# Substitutions in a minibinder against ribosomal protein L21

The target is 50S ribosomal protein L21 from Klebsiella pneumoniae: MYAVFQSGGKQHRVSEGQTVRLEKLDIATGEAVEFAEVLMIANGEEIKIGVPFVEGGVIKAEVVLTVVARKLKSLSFVVVNTIVSSRAIVSGSLM

The starting design is a 64-residue minibinder: SNEDRELVREIRRKLRENRDNPRALMLLLEIVIEEVEEEGVDDPEADREIMELIREMREILRRQ

This is the structural model for those sequences.
């Protein structure tokens, strides 16, 4: 299972457990972050394409490291914990 | 240069903050090596300090 999401004006392909480099997030190391701008989700043969975003698609992640220096760039490294594919977002008893 | 010294300070700070976090240290080591290879370090003192910090990070990770 993998997804493509948008952050910092760039698109990132990720799978669960993957660490990715993103443009710096204003979120502390160890804190959770969610990305709702999911462009597509591929789960085996089931493929969802967003127009522009997959409805109900969310990537749940955690910031592992943020670095800031002129030469070191302003980057956040996040680990992708969960890709949510088809959940209802409307308030339900299951959430 | 100021940029080289700022780089040394940032690496040192992140190493200190993440000494007990091997995943964070591995990512720090990777980005530091990449930056040094791509941009270089003009200041000889900063270059020596960065090489020492790289060795320290490798040693910490080796023990784990």
């Amino acid at each position: 299972m993998y997804a493509v999401f948008q952050s910092g004006g760039k698109q990132h392909r990720v799978s669960e457990g993957q660490t990715v480099r993103l443009e710096k997030l204003d979120i502390a190391t160890g804190e959770a972050v969610e990305f709702a701008e999911v462009l597509m989700i591929a789960n085996g043969e089931e493929i969802k394409i967003g127009v522009p975003f997959v409805e109900g698609g969310v990537i749940k992640a955690e910031v592992v490291l943020t670095v800031v220096a002129r030469k070191l760039k302003s980057l956040s490294f996040v680990v992708v914990n969960t890709i949510v594919s088809s959940r209802a977002i409307v308030s339900g008893s299951l959430m | 240069s100021n940029e080289d010294r700022e780089l040394v300070r940032e690496i040192r700070r992140k190493l200190r903050e993440n000494r007990d976090n091997p995943r964070a240290l591995m990512l720090l080591l990777e980005i530091v090596i990449e930056e040094v290879e791509e941009e270089g370090v003009d200041d000889p003192e900063a270059d020596r300090e960065i090489m020492e910090l790289i060795r320290e990070m490798r040693e910490i990770l080796r023990r784990q």

The site lies mostly on target strands. It offers nonpolar side chains (Val64, Leu65, Val67, Leu72, Phe77), basic ones (Arg21, Arg70, Lys71) and accessible backbone at Thr66 and Val68. Binder helix 1 runs along target residues 65 to 72, while helix 2 reaches from Thr19 and Val64 across Phe77 to Lys71.

All structures and binding outcomes here come from computation, not measurement. Each candidate is made from, and compared with, the best design so far, called the incumbent.

## L28R

L28R is expected to reduce affinity. Binder Leu28, on helix 2, only grazes target Leu65 and Val67, and the arginine variant cannot be placed reliably. A charge may be poorly tolerated beside these nonpolar residues.

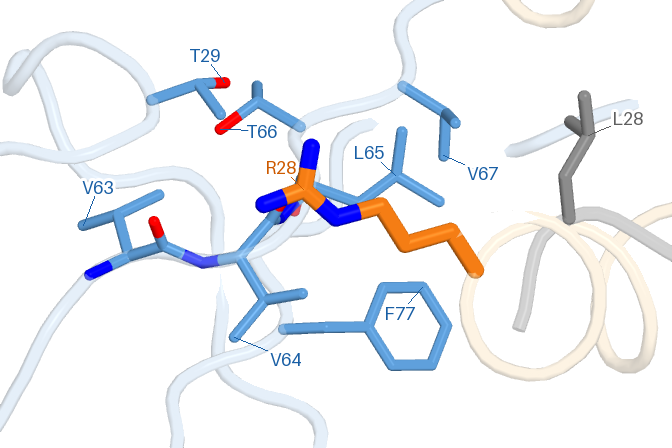
L28R overlaid on the earlier pose near target Leu65 and Val67, with the old side chain gray, the new one orange and target residues blue. These views use one predicted model apiece and draw its polar contacts as dashes; the text counts only contacts that most of the models share.

## E34L

With E34L, predicted binding is stronger. On helix 2, binder Glu34 gives up a salt bridge to target Arg21, and leucine finds no lasting partner. Elsewhere, binder Glu6 gains a hydrogen bond to the backbone of target Arg70. That may contribute, but the contacts at position 34 do not explain the gain. This candidate becomes the incumbent.

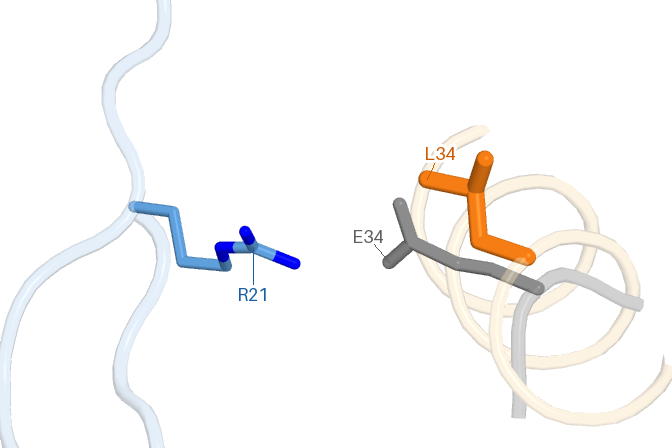
E34L beside target Arg21.

## E35Q

E35Q is expected to enhance affinity. Both glutamate and glutamine at this helix 2 position rest against target Lys71 and Leu72. A neutral amide of similar size may be easier to shield from water beside a leucine, although the unchanged contacts cannot confirm this. Gln35 is carried forward.

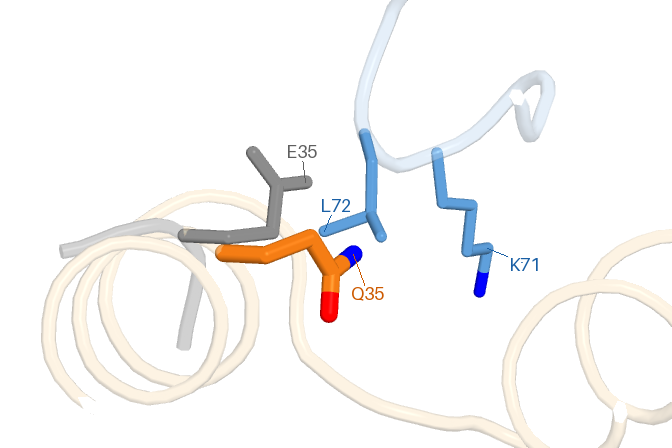
E35Q with target Lys71 and Leu72.

## R23K/L27I

The R23K/L27I candidate is predicted to bind more tightly. In the incumbent, binder Arg23 lies against target Val64; lysine keeps that contact, reaches Val79 and hydrogen-bonds to Thr19. A turn further along helix 2, Ile27 retains target Val64 and Phe77 but trades Thr19 for Leu65. Binder Ile31 also gains contact with target Val67 and Phe77.

Helix 2 seems to fit the nonpolar surface better, though neither substitution can be credited separately. Both enter the incumbent.

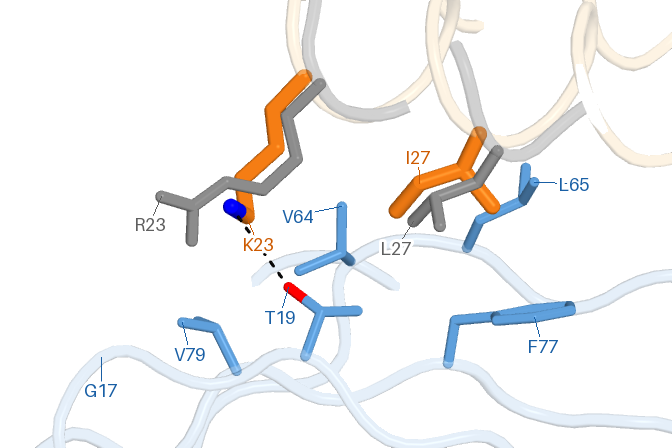
R23K/L27I among target Thr19, Val64, Leu65, Phe77 and Val79.

## D4G/I31V/L34E

Predicted binding is much weaker for D4G/I31V/L34E, and no dependable pose emerges. Glycine removes the salt bridge from binder Asp4 to target Lys71 and may loosen helix 1. Valine shortens binder Ile31, which sits against target Val67 and Phe77. Either could matter, and the effect of restoring Glu34 cannot be separated from theirs.

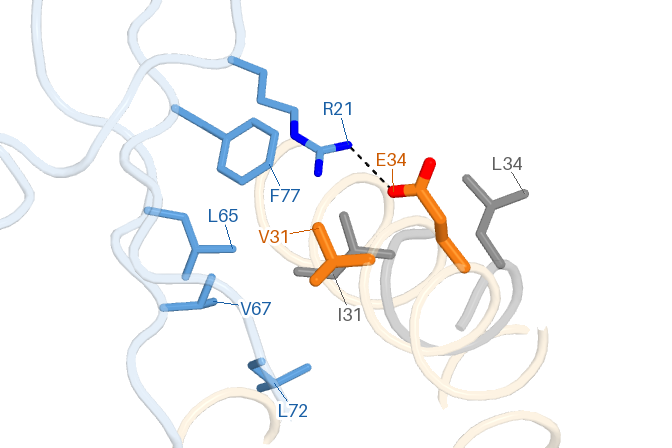
I31V and L34E near target Arg21, Val67 and Phe77.

## L7Q/A24L/V41I

L7Q/A24L/V41I is expected to hurt affinity severely, leaving the binder's position uncertain. Binder Leu7 nestles against target Lys71 and Leu72, where a polar amide may be a poor replacement. The other substitutions enlarge binder residues with only glancing contacts: Ala24 near target Val64 and Leu65, and the loop residue Val41 near target Lys71.

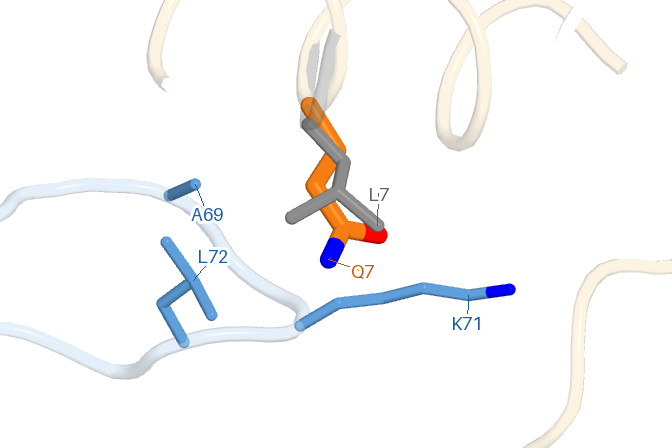
L7Q overlaid on the earlier pose near target Ala69, Lys71 and Leu72.

## D4G/E6S/L7V

This candidate is predicted to bind far more weakly and has no reliable pose. All three substitutions shorten helix 1 side chains. Binder Asp4 pairs with target Lys71, and binder Leu7 contacts target Lys71 and Leu72. Binder Glu6 lies against target Ala69 and Arg70, engaging the arginine through both a salt bridge and a backbone hydrogen bond. The smaller replacements probably cannot maintain this network.

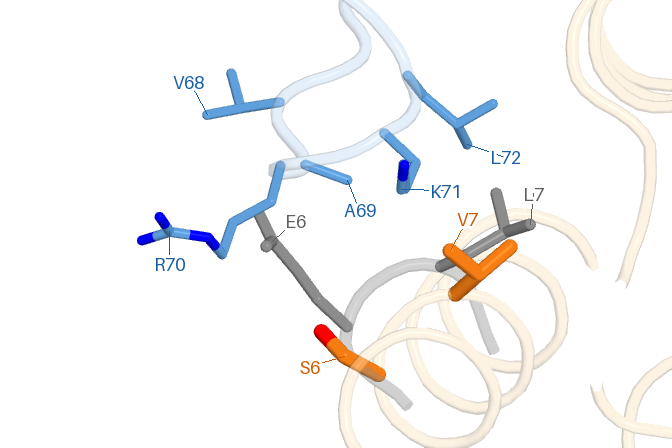
E6S and L7V beside target Ala69, Arg70, Lys71 and Leu72.

## E3L/Q35R

For E3L/Q35R, a large drop in affinity is expected, and the binding mode is unresolved. Leucine removes the negative charge of binder Glu3, which rests on target Arg70 and Lys71. Arginine replaces binder Gln35 beside target Lys71 and Leu72. Both make the binder more positive next to a basic patch, a plausible source of the loss.

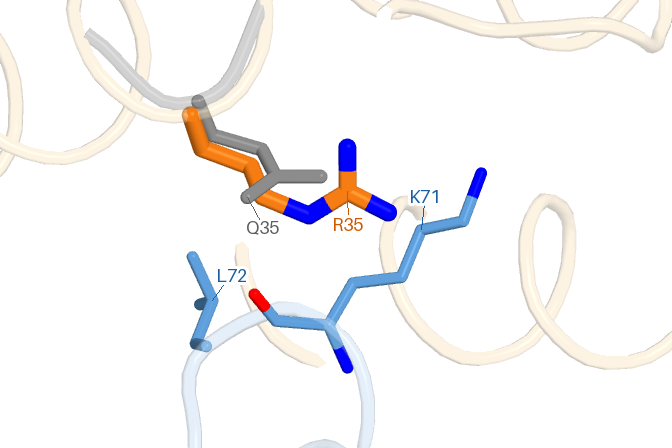
Q35R overlaid on the earlier pose beside target Lys71 and Leu72.

## E6M

E6M alone makes predicted binding much weaker, with no trustworthy pose. Methionine has the length to lie along target Ala69 and Arg70, but cannot reproduce the salt bridge or strong hydrogen bonding of binder Glu6. Packing alone appears insufficient here.

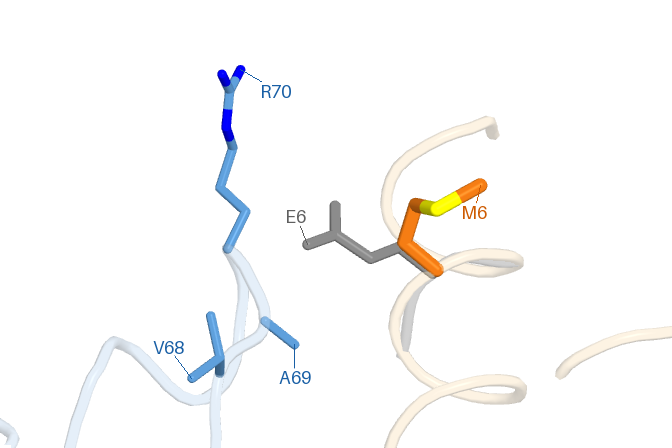
E6M near target Val68, Ala69 and Arg70.

## I31V/Q35E

I31V/Q35E is expected to reduce affinity sharply and cannot be positioned with confidence. It returns the previously less favorable glutamate to the spot beside target Lys71 and Leu72, and trims binder Ile31 where it meets target Val67 and Phe77. Both may contribute.

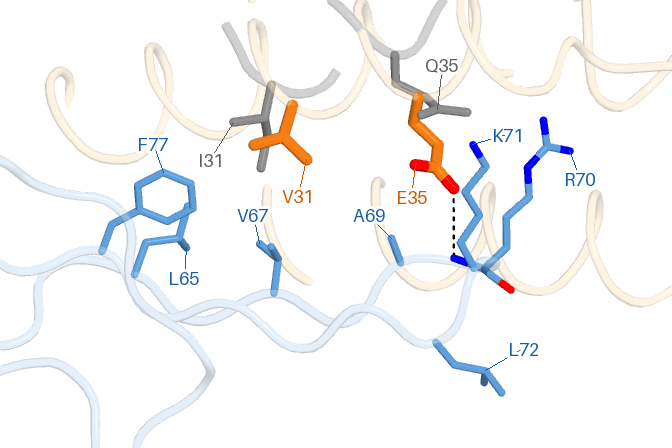
I31V/Q35E with target Val67, Lys71, Leu72 and Phe77.

## E10V

Predicted binding is essentially unchanged by E10V. Binder Glu10, on helix 1, contacts target Val68 and Ala69 and hydrogen-bonds to the Val68 backbone. Valine keeps only Ala69, and binder Lys14 loses touch with target Leu65. These contacts therefore seem dispensable in this design, but the incumbent stays.

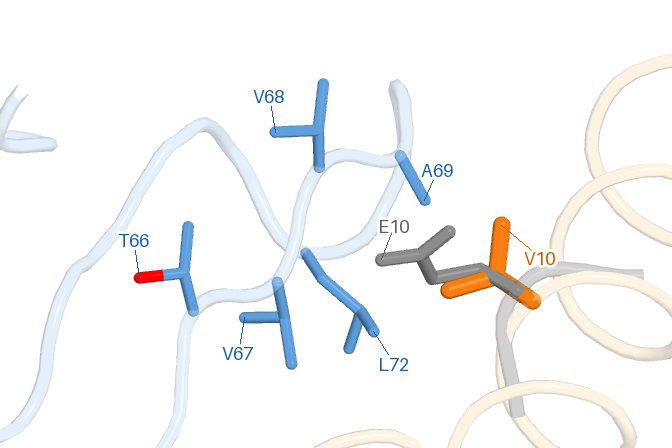
E10V beside target Val68 and Ala69.

## L7M/E10F/L28Y

The L7M/E10F/L28Y candidate is predicted to bind much more weakly, and its pose is uncertain. Methionine replaces the branched binder Leu7 against target Lys71 and Leu72. Aromatic rings replace binder Glu10, by target Val68 and Ala69, and binder Leu28, by target Leu65 and Val67. The rings may crowd the strand, but no single cause is isolated.

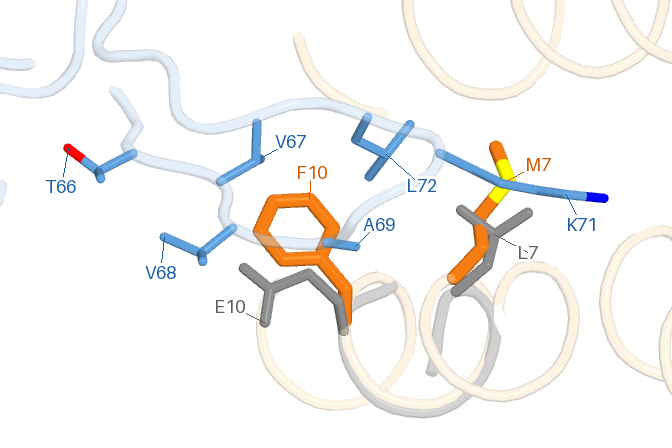
L7M and E10F overlaid on the earlier pose along target Val68, Ala69, Lys71 and Leu72.

## E6Q

E6Q is expected to hurt affinity greatly. Binder Gln6 still touches target Ala69 and hydrogen-bonds to the Arg70 backbone, but loses the salt bridge and packing with that arginine. Since glutamine nearly matches glutamate in shape, charge is the likely difference. That inference also fits E6M and the candidate containing E6S.

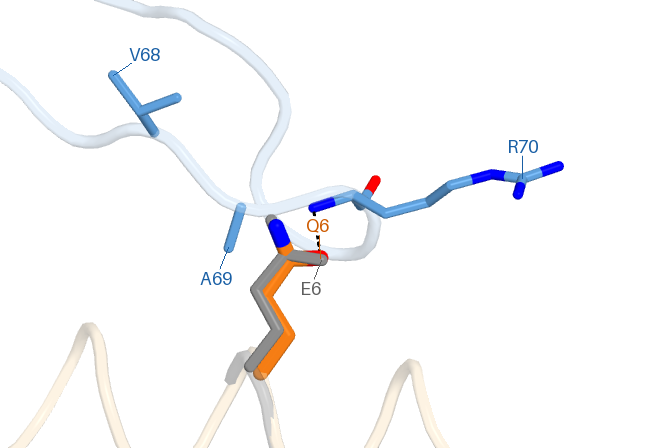
E6Q with target Val68, Ala69 and Arg70.

## E3D/I27L/L34E

Predicted binding is stronger with E3D/I27L/L34E. Binder Asp3 keeps glutamate's contacts with target Arg70 and Lys71 and adds a salt bridge to Arg70. The restored Leu27 exchanges target Leu65 for Thr19 while holding Val64 and Phe77. The restored Glu34 pairs with target Arg21, as binder Glu30 now does too, while binder Ile31 loses target Val67.

Better charge pairing may outweigh the lost packing. Because E34L helped earlier, however, Glu34 cannot be assumed to cause the gain. All three substitutions pass into the incumbent.

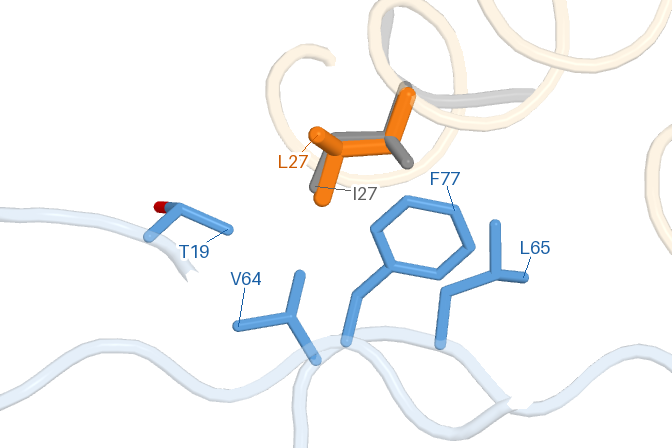
I27L among target Thr19, Val64, Leu65 and Phe77.

## E10K/A24G

E10K/A24G is expected to reduce affinity substantially and yields no convincing pose. Lysine reverses the charge of binder Glu10 beside target Val68 and Ala69, not far from Arg70. Glycine at binder position 24 removes a slight contact with target Val64 and Leu65 and may destabilize helix 2.

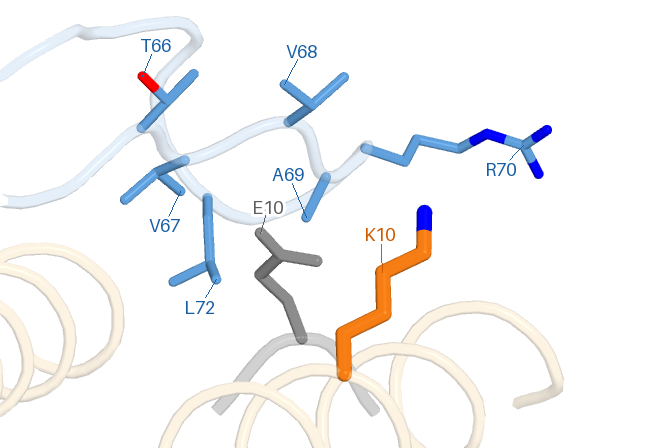
E10K near target Val68, Ala69 and Arg70.

## N18V/I31V

With N18V/I31V, predicted binding is far weaker and the pose is unresolved. Binder Asn18, on helix 1, merely brushes target Thr29, Val64 and Leu65, whereas binder Ile31 rests on target Phe77. Every candidate containing I31V has fared badly, suggesting that isoleucine's extra carbon matters, though the substitution never appears alone.

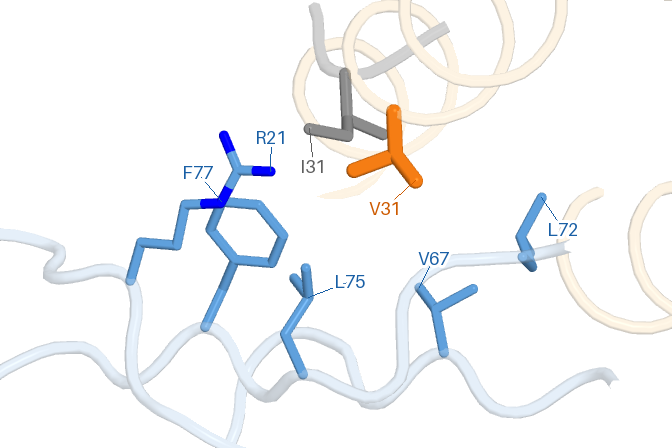
I31V near target Val67, Leu72, Leu75 and Phe77.

## D4E/E10I/E39K

This candidate is predicted to bind much more weakly, with no settled placement. D4E lengthens the acid paired with target Lys71, E10I removes the side chain's hydrogen bond to the target Val68 backbone, and E39K puts a positive charge just within reach of target Lys71. Since valine was tolerated at position 10, disturbed charge pairing around the lysine is a reasonable but unproven explanation.

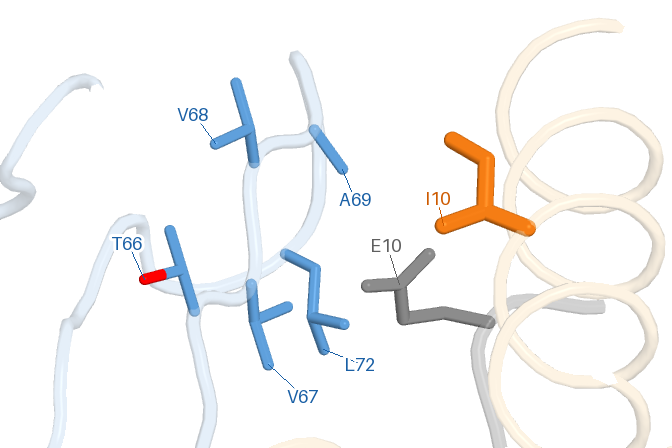
E10I beside target Val68 and Ala69.

## D4Y/A24W/E30D

A large loss of affinity is expected from D4Y/A24W/E30D, which also lacks a reliable pose. Tyrosine cannot form the salt bridge from binder position 4 to target Lys71. Tryptophan may be too bulky by target Val64 and Leu65, and the shorter Asp30 may struggle to reach target Arg21.

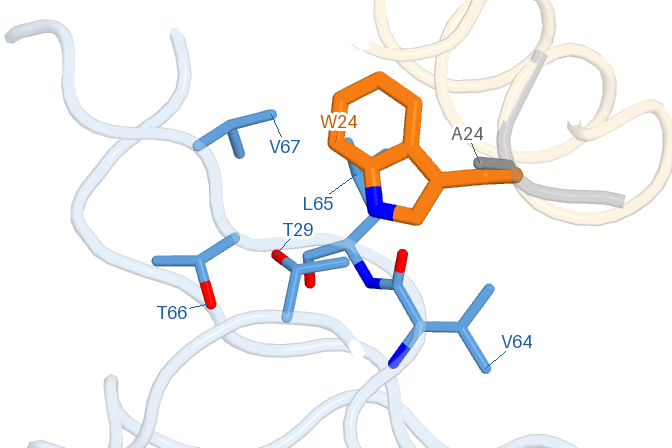
A24W overlaid on the earlier pose near target Thr29, Val64 and Leu65.

## What the predictions favor

The best design overall is the incumbent produced by E3D/I27L/L34E: SNDDRELVREIRRKLRENRDNPKALMLLLEIVIEQVEEEGVDDPEADREIMELIREMREILRRQ

Its net change from the start is E3D/R23K/E35Q. It is predicted to bind far more tightly, and its interface is modelled with confidence.

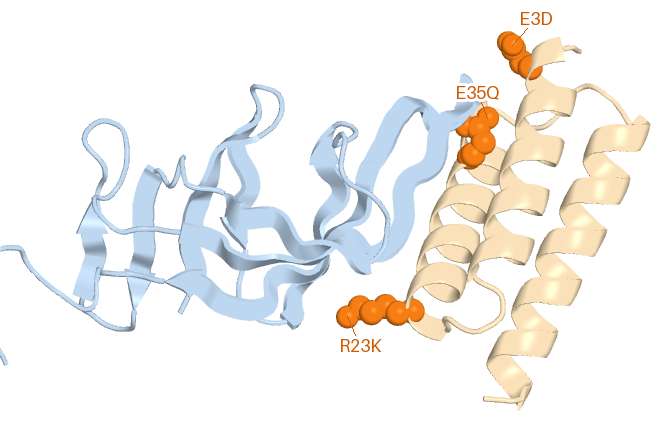
The final complex, with the target pale blue, the binder pale orange and side chains that differ from the start as orange spheres.

The predictions favor acidic binder residues facing target Arg70 and Lys71: Asp3, Asp4 and Glu6. Position 6 has the clearest evidence, since both single neutral replacements greatly weaken predicted binding, although the final model has Asp3 rather than Glu6 forming the salt bridge to Arg70. Nearby, binder position 35 favors neutral glutamine over glutamate.

The nonpolar surface suits medium-sized aliphatic side chains: binder Leu7 on target Lys71 and Leu72, leucine or isoleucine at 27 on target Val64 and Phe77, and binder Ile31 on target Phe77. Binder Lys23 also lies on target Val64, while binder Glu10 and Lys14 hydrogen-bond to the target backbone and the backbone of binder Gly40 bonds to target Lys71. Binder Glu30 and Glu34 pair with target Arg21, but positions 10 and 34 can each accept a nonpolar residue.

The predictions argue against neutralizing binder Glu6 or placing arginine at 28. More tentatively, because the evidence comes from combined substitutions, they disfavor replacing Asp4 or Leu7, shortening Ile31, adding positive charge near target Lys71, and putting bulky side chains where the binder only skims the target.